# Side-chain changes in a minibinder against a thioesterase domain-containing protein

The target is a thioesterase domain-containing protein from Gammaproteobacteria.

Target sequence: MDSGVVVPCNGDLGLELLEAENGIARFIWLPRERALNGNGVVQGGYIAAACDAAMSYALASRLENAEGFTSVSLSVTYHRPLHLETAEARAEVVRVGRRTAYLEASLKVEGRLLASAVSTLLIF

Starting binder sequence: SEDEKFLEWAGRLIEVYYSLVEQLERAIESGASPEEVERLRRRIRFYARYLDMLKDRIIRALERLAQ

Predicted structure:
Amino acid sequence: MDSGVVVPCNGDLGLELLEAENGIARFIWLPRERALNGNGVVQGGYIAAACDAAMSYALASRLENAEGFTSVSLSVTYHRPLHLETAEARAEVVRVGRRTAYLEASLKVEGRLLASAVSTLLIF
Amino acid sequence: SEDEKFLEWAGRLIEVYYSLVEQLERAIESGASPEEVERLRRRIRFYARYLDMLKDRIIRALERLAQ
């Protein structure tokens, strides 16, 4: 549970942070071969994890260090398959209320949208 | 080490970049269409931007490991 601490497992997933500031986070993602199914396509769960990581960092960049948060929901739409290729995961805080936040994320390859995600998080 | 993991990751990115440069060279030598050449150029520009954004991090990681 993300009980107020953003804990990056990003290296295990092949994610590396480019920036996280002012409610925006961007990552470069080089998926690991183990994320591929038998057709060379990155499984949707890994895509969801990449989007969730970007959203967590985006929210963390907007909150005080002592504040925690945890996901309530994560919805991902898969527009195109992702192969073993470099992608950019970007997330943005859309709204921050007293105890909730709403975030959006996208996964793109060379400017083409492969997946989009939305999430609601609770702030502690 | 976190620096070694990061540099391994960055090495993978650099390898893709050089592979694209080699592909562009071969495409030009073989007389590939202007559209194919431009597609390769666009891909190379994306990777060059990623590497430019990471260059200081890469240099610092190398310097730390050399200590």
């Amino acid at each position: 549970m993300d009980s107020g601490v953003v804990v990056p497992c990003n290296g295990d997933l092949g994610l590396e942070l480019l920036e996280a500031e002012n409610g925006i986070a961007r990552f470069i993602w080089l998926p690991r071969e183990r994320a591929l199914n038998g057709n060379g396509v990155v499984q949707g769960g890994y895509i969801a994890a990449a989007c969730d990581a970007a959203m967590s960092y985006a929210l963390a960049s907007r909150l005080e260090n002592a504040e925690g948060f945890t996901s309530v929901s994560l919805s991902v739409t898969y527009h195109r398959p992702l192969h073993l290729e470099t992608a950019e995961a970007r997330a943005e805080v859309v709204r921050v209320g007293r105890r909730t936040a709403y975030l959006e994320a996208s996964l793109k390859v060379e400017g083409r949208l492969l997946a989009s995600a939305v999430s609601t998080l609770l702030i502690f | 080490s976190e620096d070694e993991k990061f540099l391994e990751w960055a090495g993978r990115l650099i390898e893709v970049y050089y592979s694209l440069v080699e592909q562009l060279e071969r495409a030009i030598e073989s007389g590939a269409s202007p559209e194919e050449v431009e597609r390769l150029r666009r891909r190379i520009r994306f990777y060059a931007r990623y590497l430019d954004m990471l260059k200081d991090r890469i240099i610092r990681a190398l310097e730390r490991l050399a200590q």

All structures and outcomes here are computational predictions, not laboratory measurements.

## The second helix and target E16, T86 and E110

In trial 1, the binder changes Y47F, Y50G and R57Y are predicted to bind worse than the starting sequence. They remove Y47's hydrogen bond to target T86, the Y50 ring lying against target I28, and R57's salt bridge to target E16. Any of these losses could matter, and the variant cannot be placed reliably.

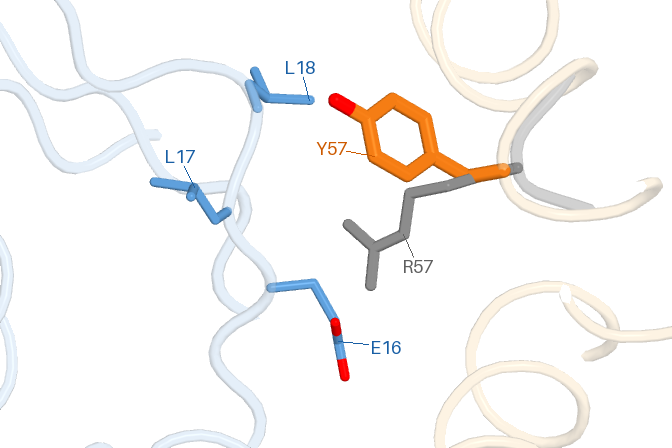
R57Y near target E16, L17 and L18, overlaid on the earlier pose, with the old side chain gray, the new one orange and target residues blue. Dashes in these pictures mark polar contacts in a single prediction; some don't hold up in repeat predictions, and the text doesn't count them.

Trial 2 combines R43E, F46M and Y47K, and ranks far lower. Binder R43 pairs with target E110, so a glutamate here would replace attraction with repulsion. The rings that meet target E110 and T86 are also gone, and the binding mode becomes uncertain.

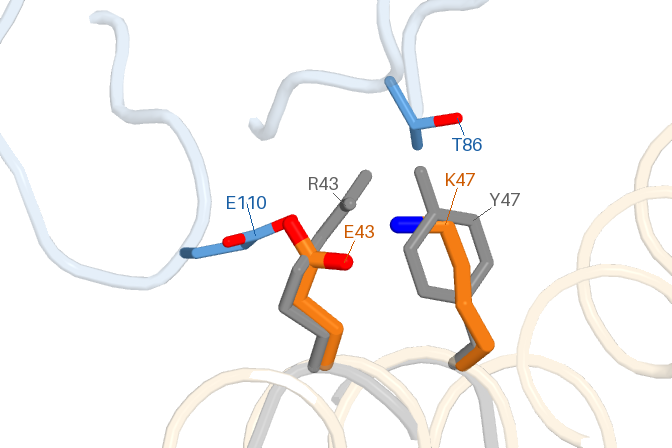
Y47K and R43E near target T86 and E110, overlaid on the earlier pose.

F6L, M53T and R57Y, in trial 3, are expected to reduce affinity sharply. Binder F6 and R57 both engage target E16, while M53 rests against target L18. Shorter side chains and a lost charge may undermine this region, although no dependable pose shows how.

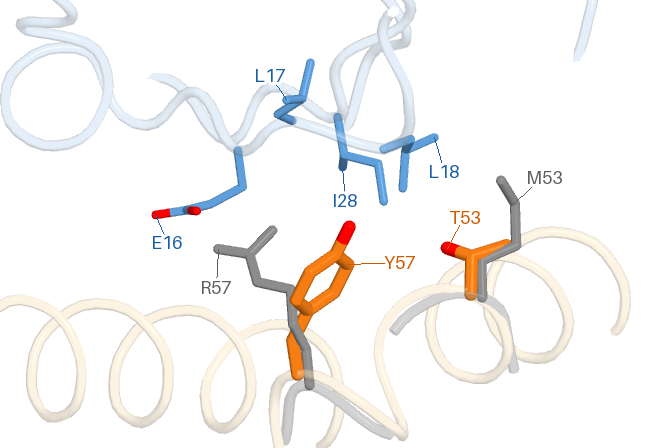
R57Y and M53T near target E16, L17 and L18, overlaid on the earlier pose.

With R43K, F46H and Y50L, trial 4 is predicted to bind much more weakly. Lysine keeps the charge facing target E110, but histidine makes its neighbor more polar, and leucine may not span target I28 and T86 as tyrosine does. The new contacts remain unresolved.

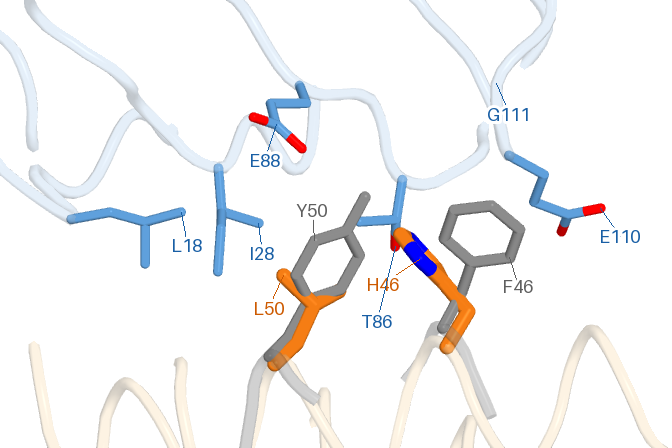
Y50L and F46H near target I28, T86 and E110, overlaid on the earlier pose.

Trial 5 introduces F6Y, R43S and F46H and ranks far lower, leaving the starting design as the parent sequence. Serine cannot reproduce R43's salt bridge to target E110, a plausible cost, but the other changes may contribute and the pose is unreliable.

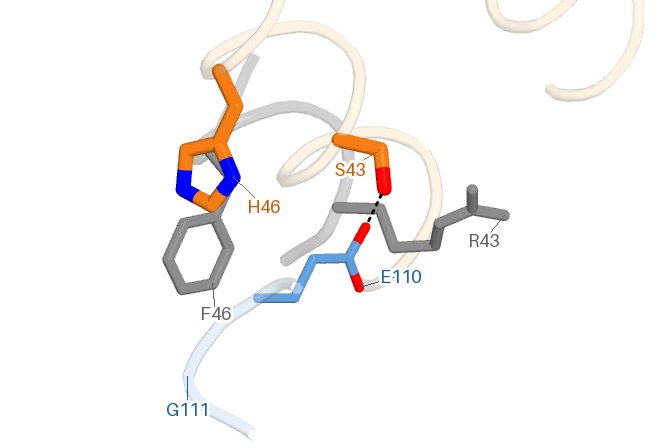
F46H and R43S beside target E110 and G111.

## Both helices around target L30 and T86

In trial 6, W9F, V16I and Y18N are predicted to bind better, and all enter the parent sequence. Binder F9 covers target G14, E16, I28 and L30 as tryptophan did, without the hydrogen bond to the G14 backbone, which suggests that bond is dispensable. Binder I16 now grazes target L30 and T86, while position 18 makes no persistent contact. No single change can be credited.

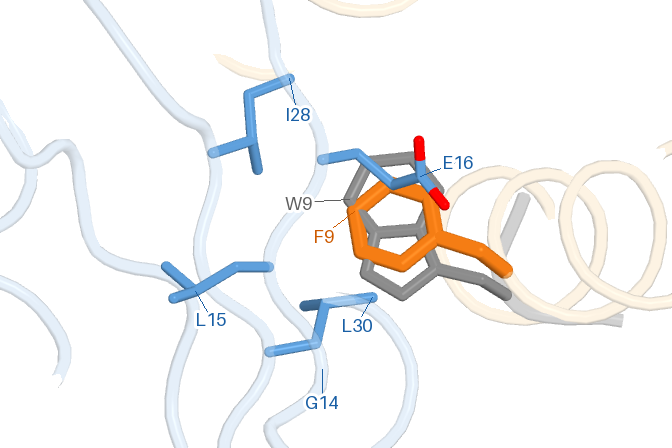
W9F among target G14, E16, I28 and L30.

D3P, E25R and Y47H together are expected to enhance affinity greatly in trial 7, and are carried forward. Binder H47 preserves tyrosine's packing and hydrogen bond with target T86 using a smaller ring. Positions 3 and 25 make no lasting contact with the target before or after, so the contacts do not explain the gain.

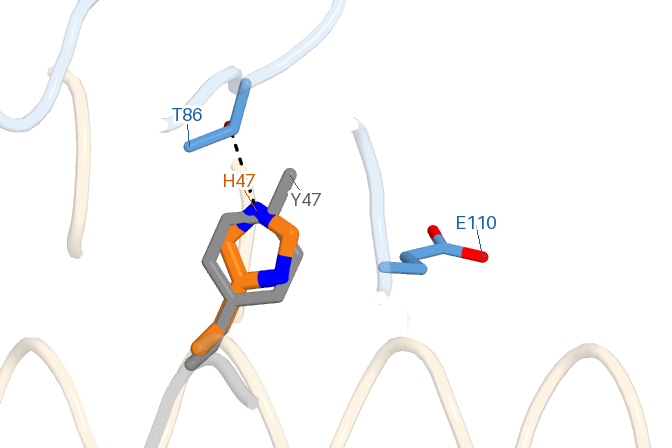
Y47H beside target T86 and E110.

Trial 8, with K5R, R12I and L13I, is predicted to bind far worse and yields no trustworthy pose. Binder R12 donates hydrogen bonds to the backbone of target L30 and P31, which an isoleucine side chain cannot do. Branching near the backbone at position 13 may also disturb the fit against target L30. Binder K5 has no stable contact to lose.

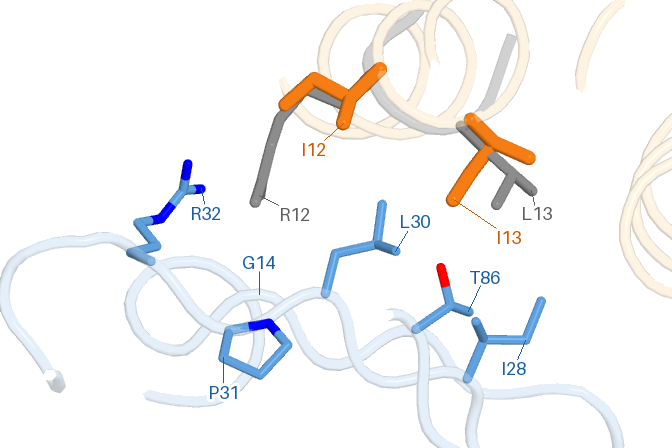
R12I and L13I near target L30, P31 and R32, overlaid on the earlier pose.

E29R alone ranks lower in trial 9 and is discarded. Neither side chain at this first-helix position holds a contact with the target. The charge reversal may act on the binder's own fold or overall electrostatics, but the contacts offer no explanation.

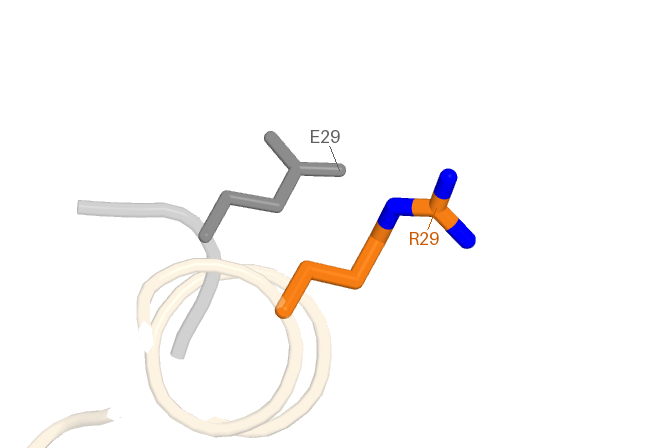
E29R, with no target residue near enough to be drawn.

## The E110 edge and the target's hydrophobic strands

Trial 10 makes only F46L, which is predicted to bind more tightly and joins the parent sequence. Phenylalanine lies against target E110, whereas leucine only brushes it, and binder L13 gains contact with target I28. A smaller hydrophobic group beside this charged loop residue may let the helices settle more closely elsewhere.

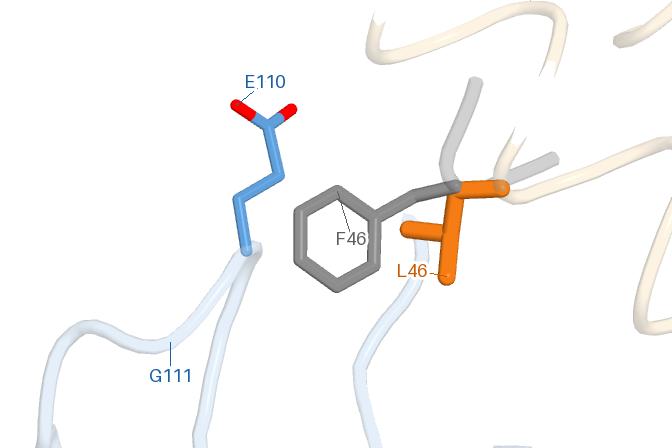
F46L beside target E110 and G111.

F9I, R12D and Y50L are expected to reduce affinity greatly in trial 11. They remove the F9 ring from target I28 and L30 and R12's hydrogen bonds to the target backbone. They also remove Y50, which in the parent sequence now reaches target L18 and hydrogen-bonds to target E88. Without a credible pose, these losses cannot be weighed separately.

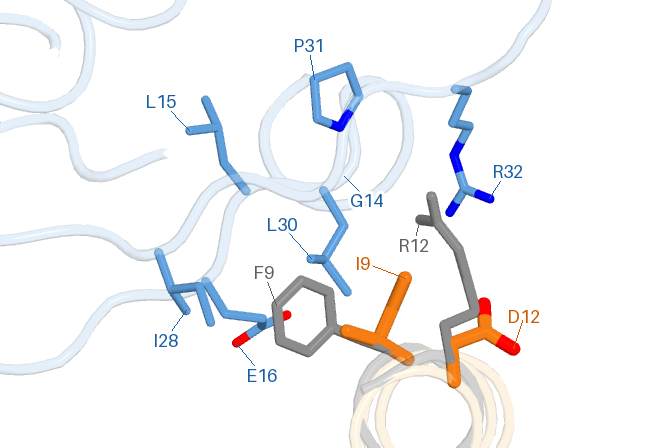
F9I and R12D near target I28, L30, P31 and R32, overlaid on the earlier pose.

In trial 12, F6K, F9W and L54F are predicted to bind worse. Binder K6 forms a salt bridge with target E16, W9 regains its bond to the target G14 backbone, and F54 spreads across target E16, L17, L18 and I28. Binder R57 gains a bond to the target L18 backbone but loses its E16 salt bridge, while L13 leaves target I28 and Y50 leaves target L18. The new contacts appear to displace useful ones.

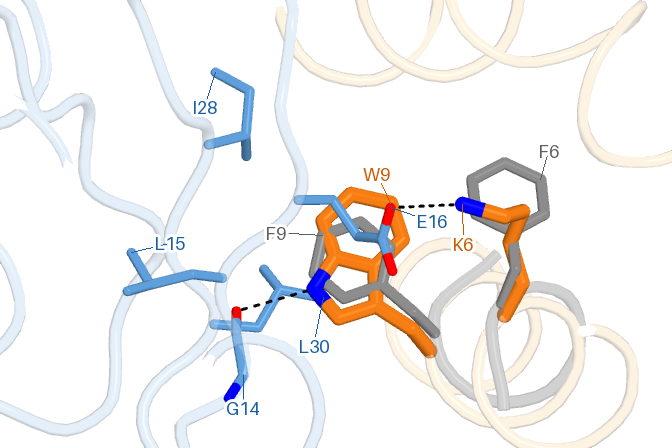
F9W and F6K near target G14, E16, I28 and L30.

Trial 13 isolates L54F, which also ranks below the parent sequence. Leucine only skims target L17 and L18, while phenylalanine presses against E16, L18 and I28. Despite the added contact, the ring may be too bulky for this space between binder and strands.

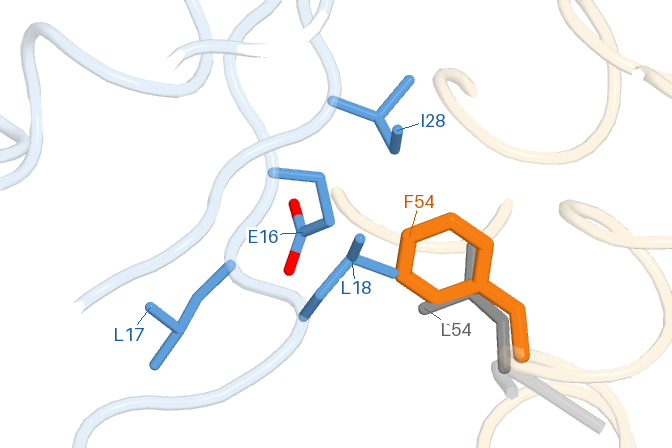
L54F against target E16, L17, L18 and I28.

## Charged and polar partners at the rim

With E8D, L46M and H47R, trial 14 is predicted to bind much more weakly. In the parent sequence, binder E8 forms a salt bridge with target R32, which the shorter aspartate may struggle to reach. Arginine replaces the compact ring at target T86, and methionine lengthens the side chain beside target E110. The variant's placement is too uncertain to confirm any cause.

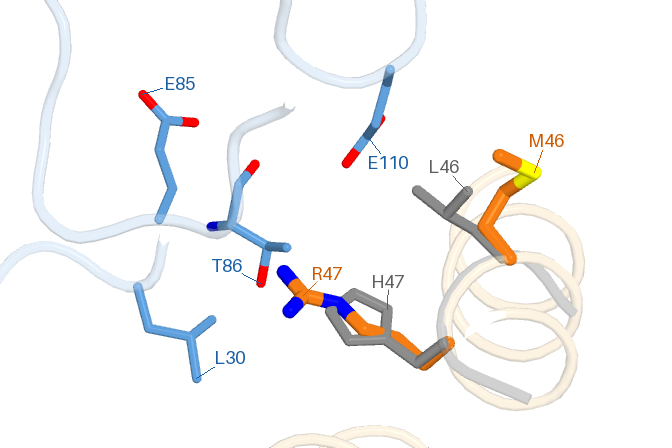
H47R and L46M near target T86 and E110, overlaid on the earlier pose.

F6K, R12A and L13V are expected to reduce affinity in trial 15. Binder A12 loses the hydrogen bonds to the target backbone, and V13 scarcely reaches target I28 and L30. K6 pairs with target E16, but the salt bridges of binder E8 and R57 disappear. New contacts from binder M53, L54 and R57 around target L18 and E19 apparently do not compensate, nor does removing the like charge near target R32.

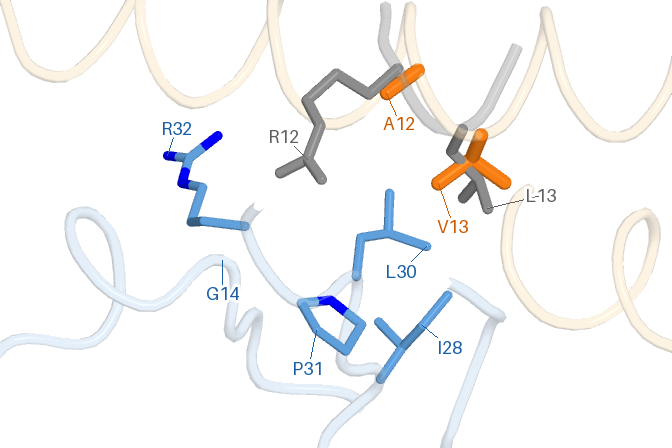
R12A and L13V near target I28, L30, P31 and R32.

Trial 16 combines E8Q, R43K and Y50W, and ranks far lower. Neutral Q8 loses the salt bridge with target R32. Binder W50 still covers target L18, I28 and T86 but lacks the hydrogen bond to target E88, while K43 keeps the pairing with target E110. The lost polar interactions are the likelier cause.

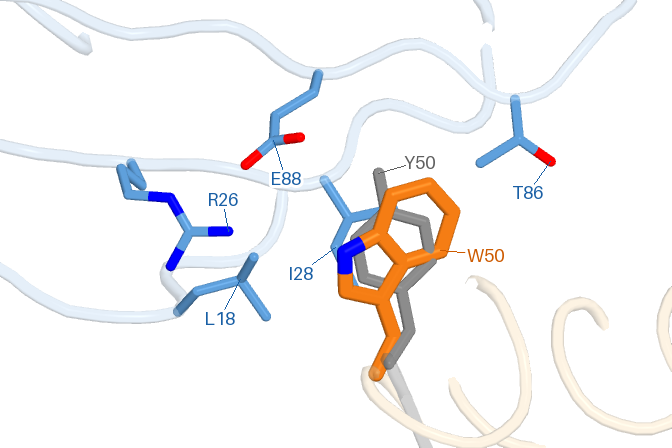
Y50W among target L18, I28, T86 and E88.

R43K by itself, in trial 17, is predicted to bind about as well as the parent sequence, which keeps arginine. Lysine retains both the packing and the salt bridge with target E110, suggesting that either long, positive side chain serves. This points to E8Q, Y50W or both in the preceding trial.

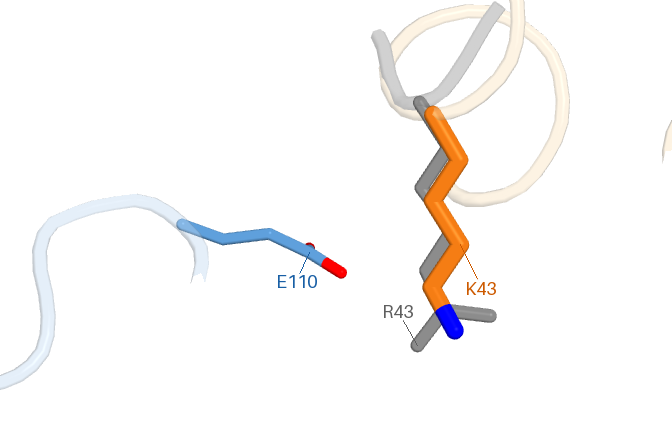
R43K beside target E110.

In trial 18, L13M, R43E and H47Y are predicted to bind far worse, with no well-defined pose. Glutamate again faces the like charge of target E110, a probable liability. Methionine alters the side chain against target I28 and L30, and tyrosine returns beside target T86, but their separate effects are unknown.

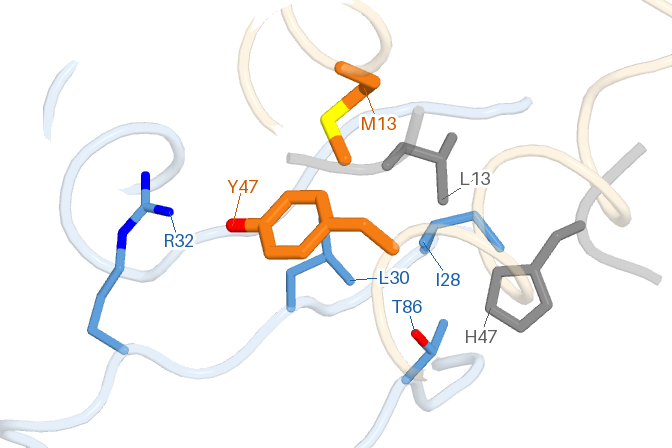
L13M and H47Y near target I28, L30 and T86, overlaid on the earlier pose.

## What the target wants from a binder

The best design comes from trial 10 and carries D3P, W9F, V16I, Y18N, E25R, F46L and Y47H. It ranks far above the start, with a confidently predicted interface.

Final binder sequence: SEPEKFLEFAGRLIEIYNSLVEQLRRAIESGASPEEVERLRRRIRLHARYLDMLKDRIIRALERLAQ

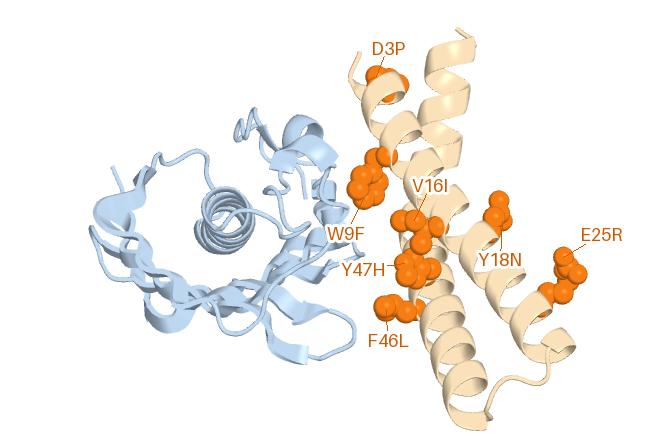
The final complex, with the target pale blue, the binder pale orange and side chains that differ from the start as orange spheres.

The predictions favor hydrophobic cover over target L18, I28 and L30, supplied by binder F9, L13, I16, Y50 and M53. Tyrosine suits position 50, probably because it combines that cover with a hydrogen bond to target E88. At position 47, a compact hydrogen-bonding ring fits target T86, although histidine's benefit is never isolated.

Around this core, the predictions favor a long positive side chain at binder 43 for target E110, arginine at 57 for E16 with F6 alongside, glutamate at 8 for R32, and arginine at 12 for the backbone of L30 and P31. Much of this evidence comes from combined changes.

Single changes argue for leucine over phenylalanine at binder 46 and 54, and against arginine at 29. The predictions also suggest avoiding a negative charge opposite target E110, and new contacts that come at the expense of established packing and salt bridges.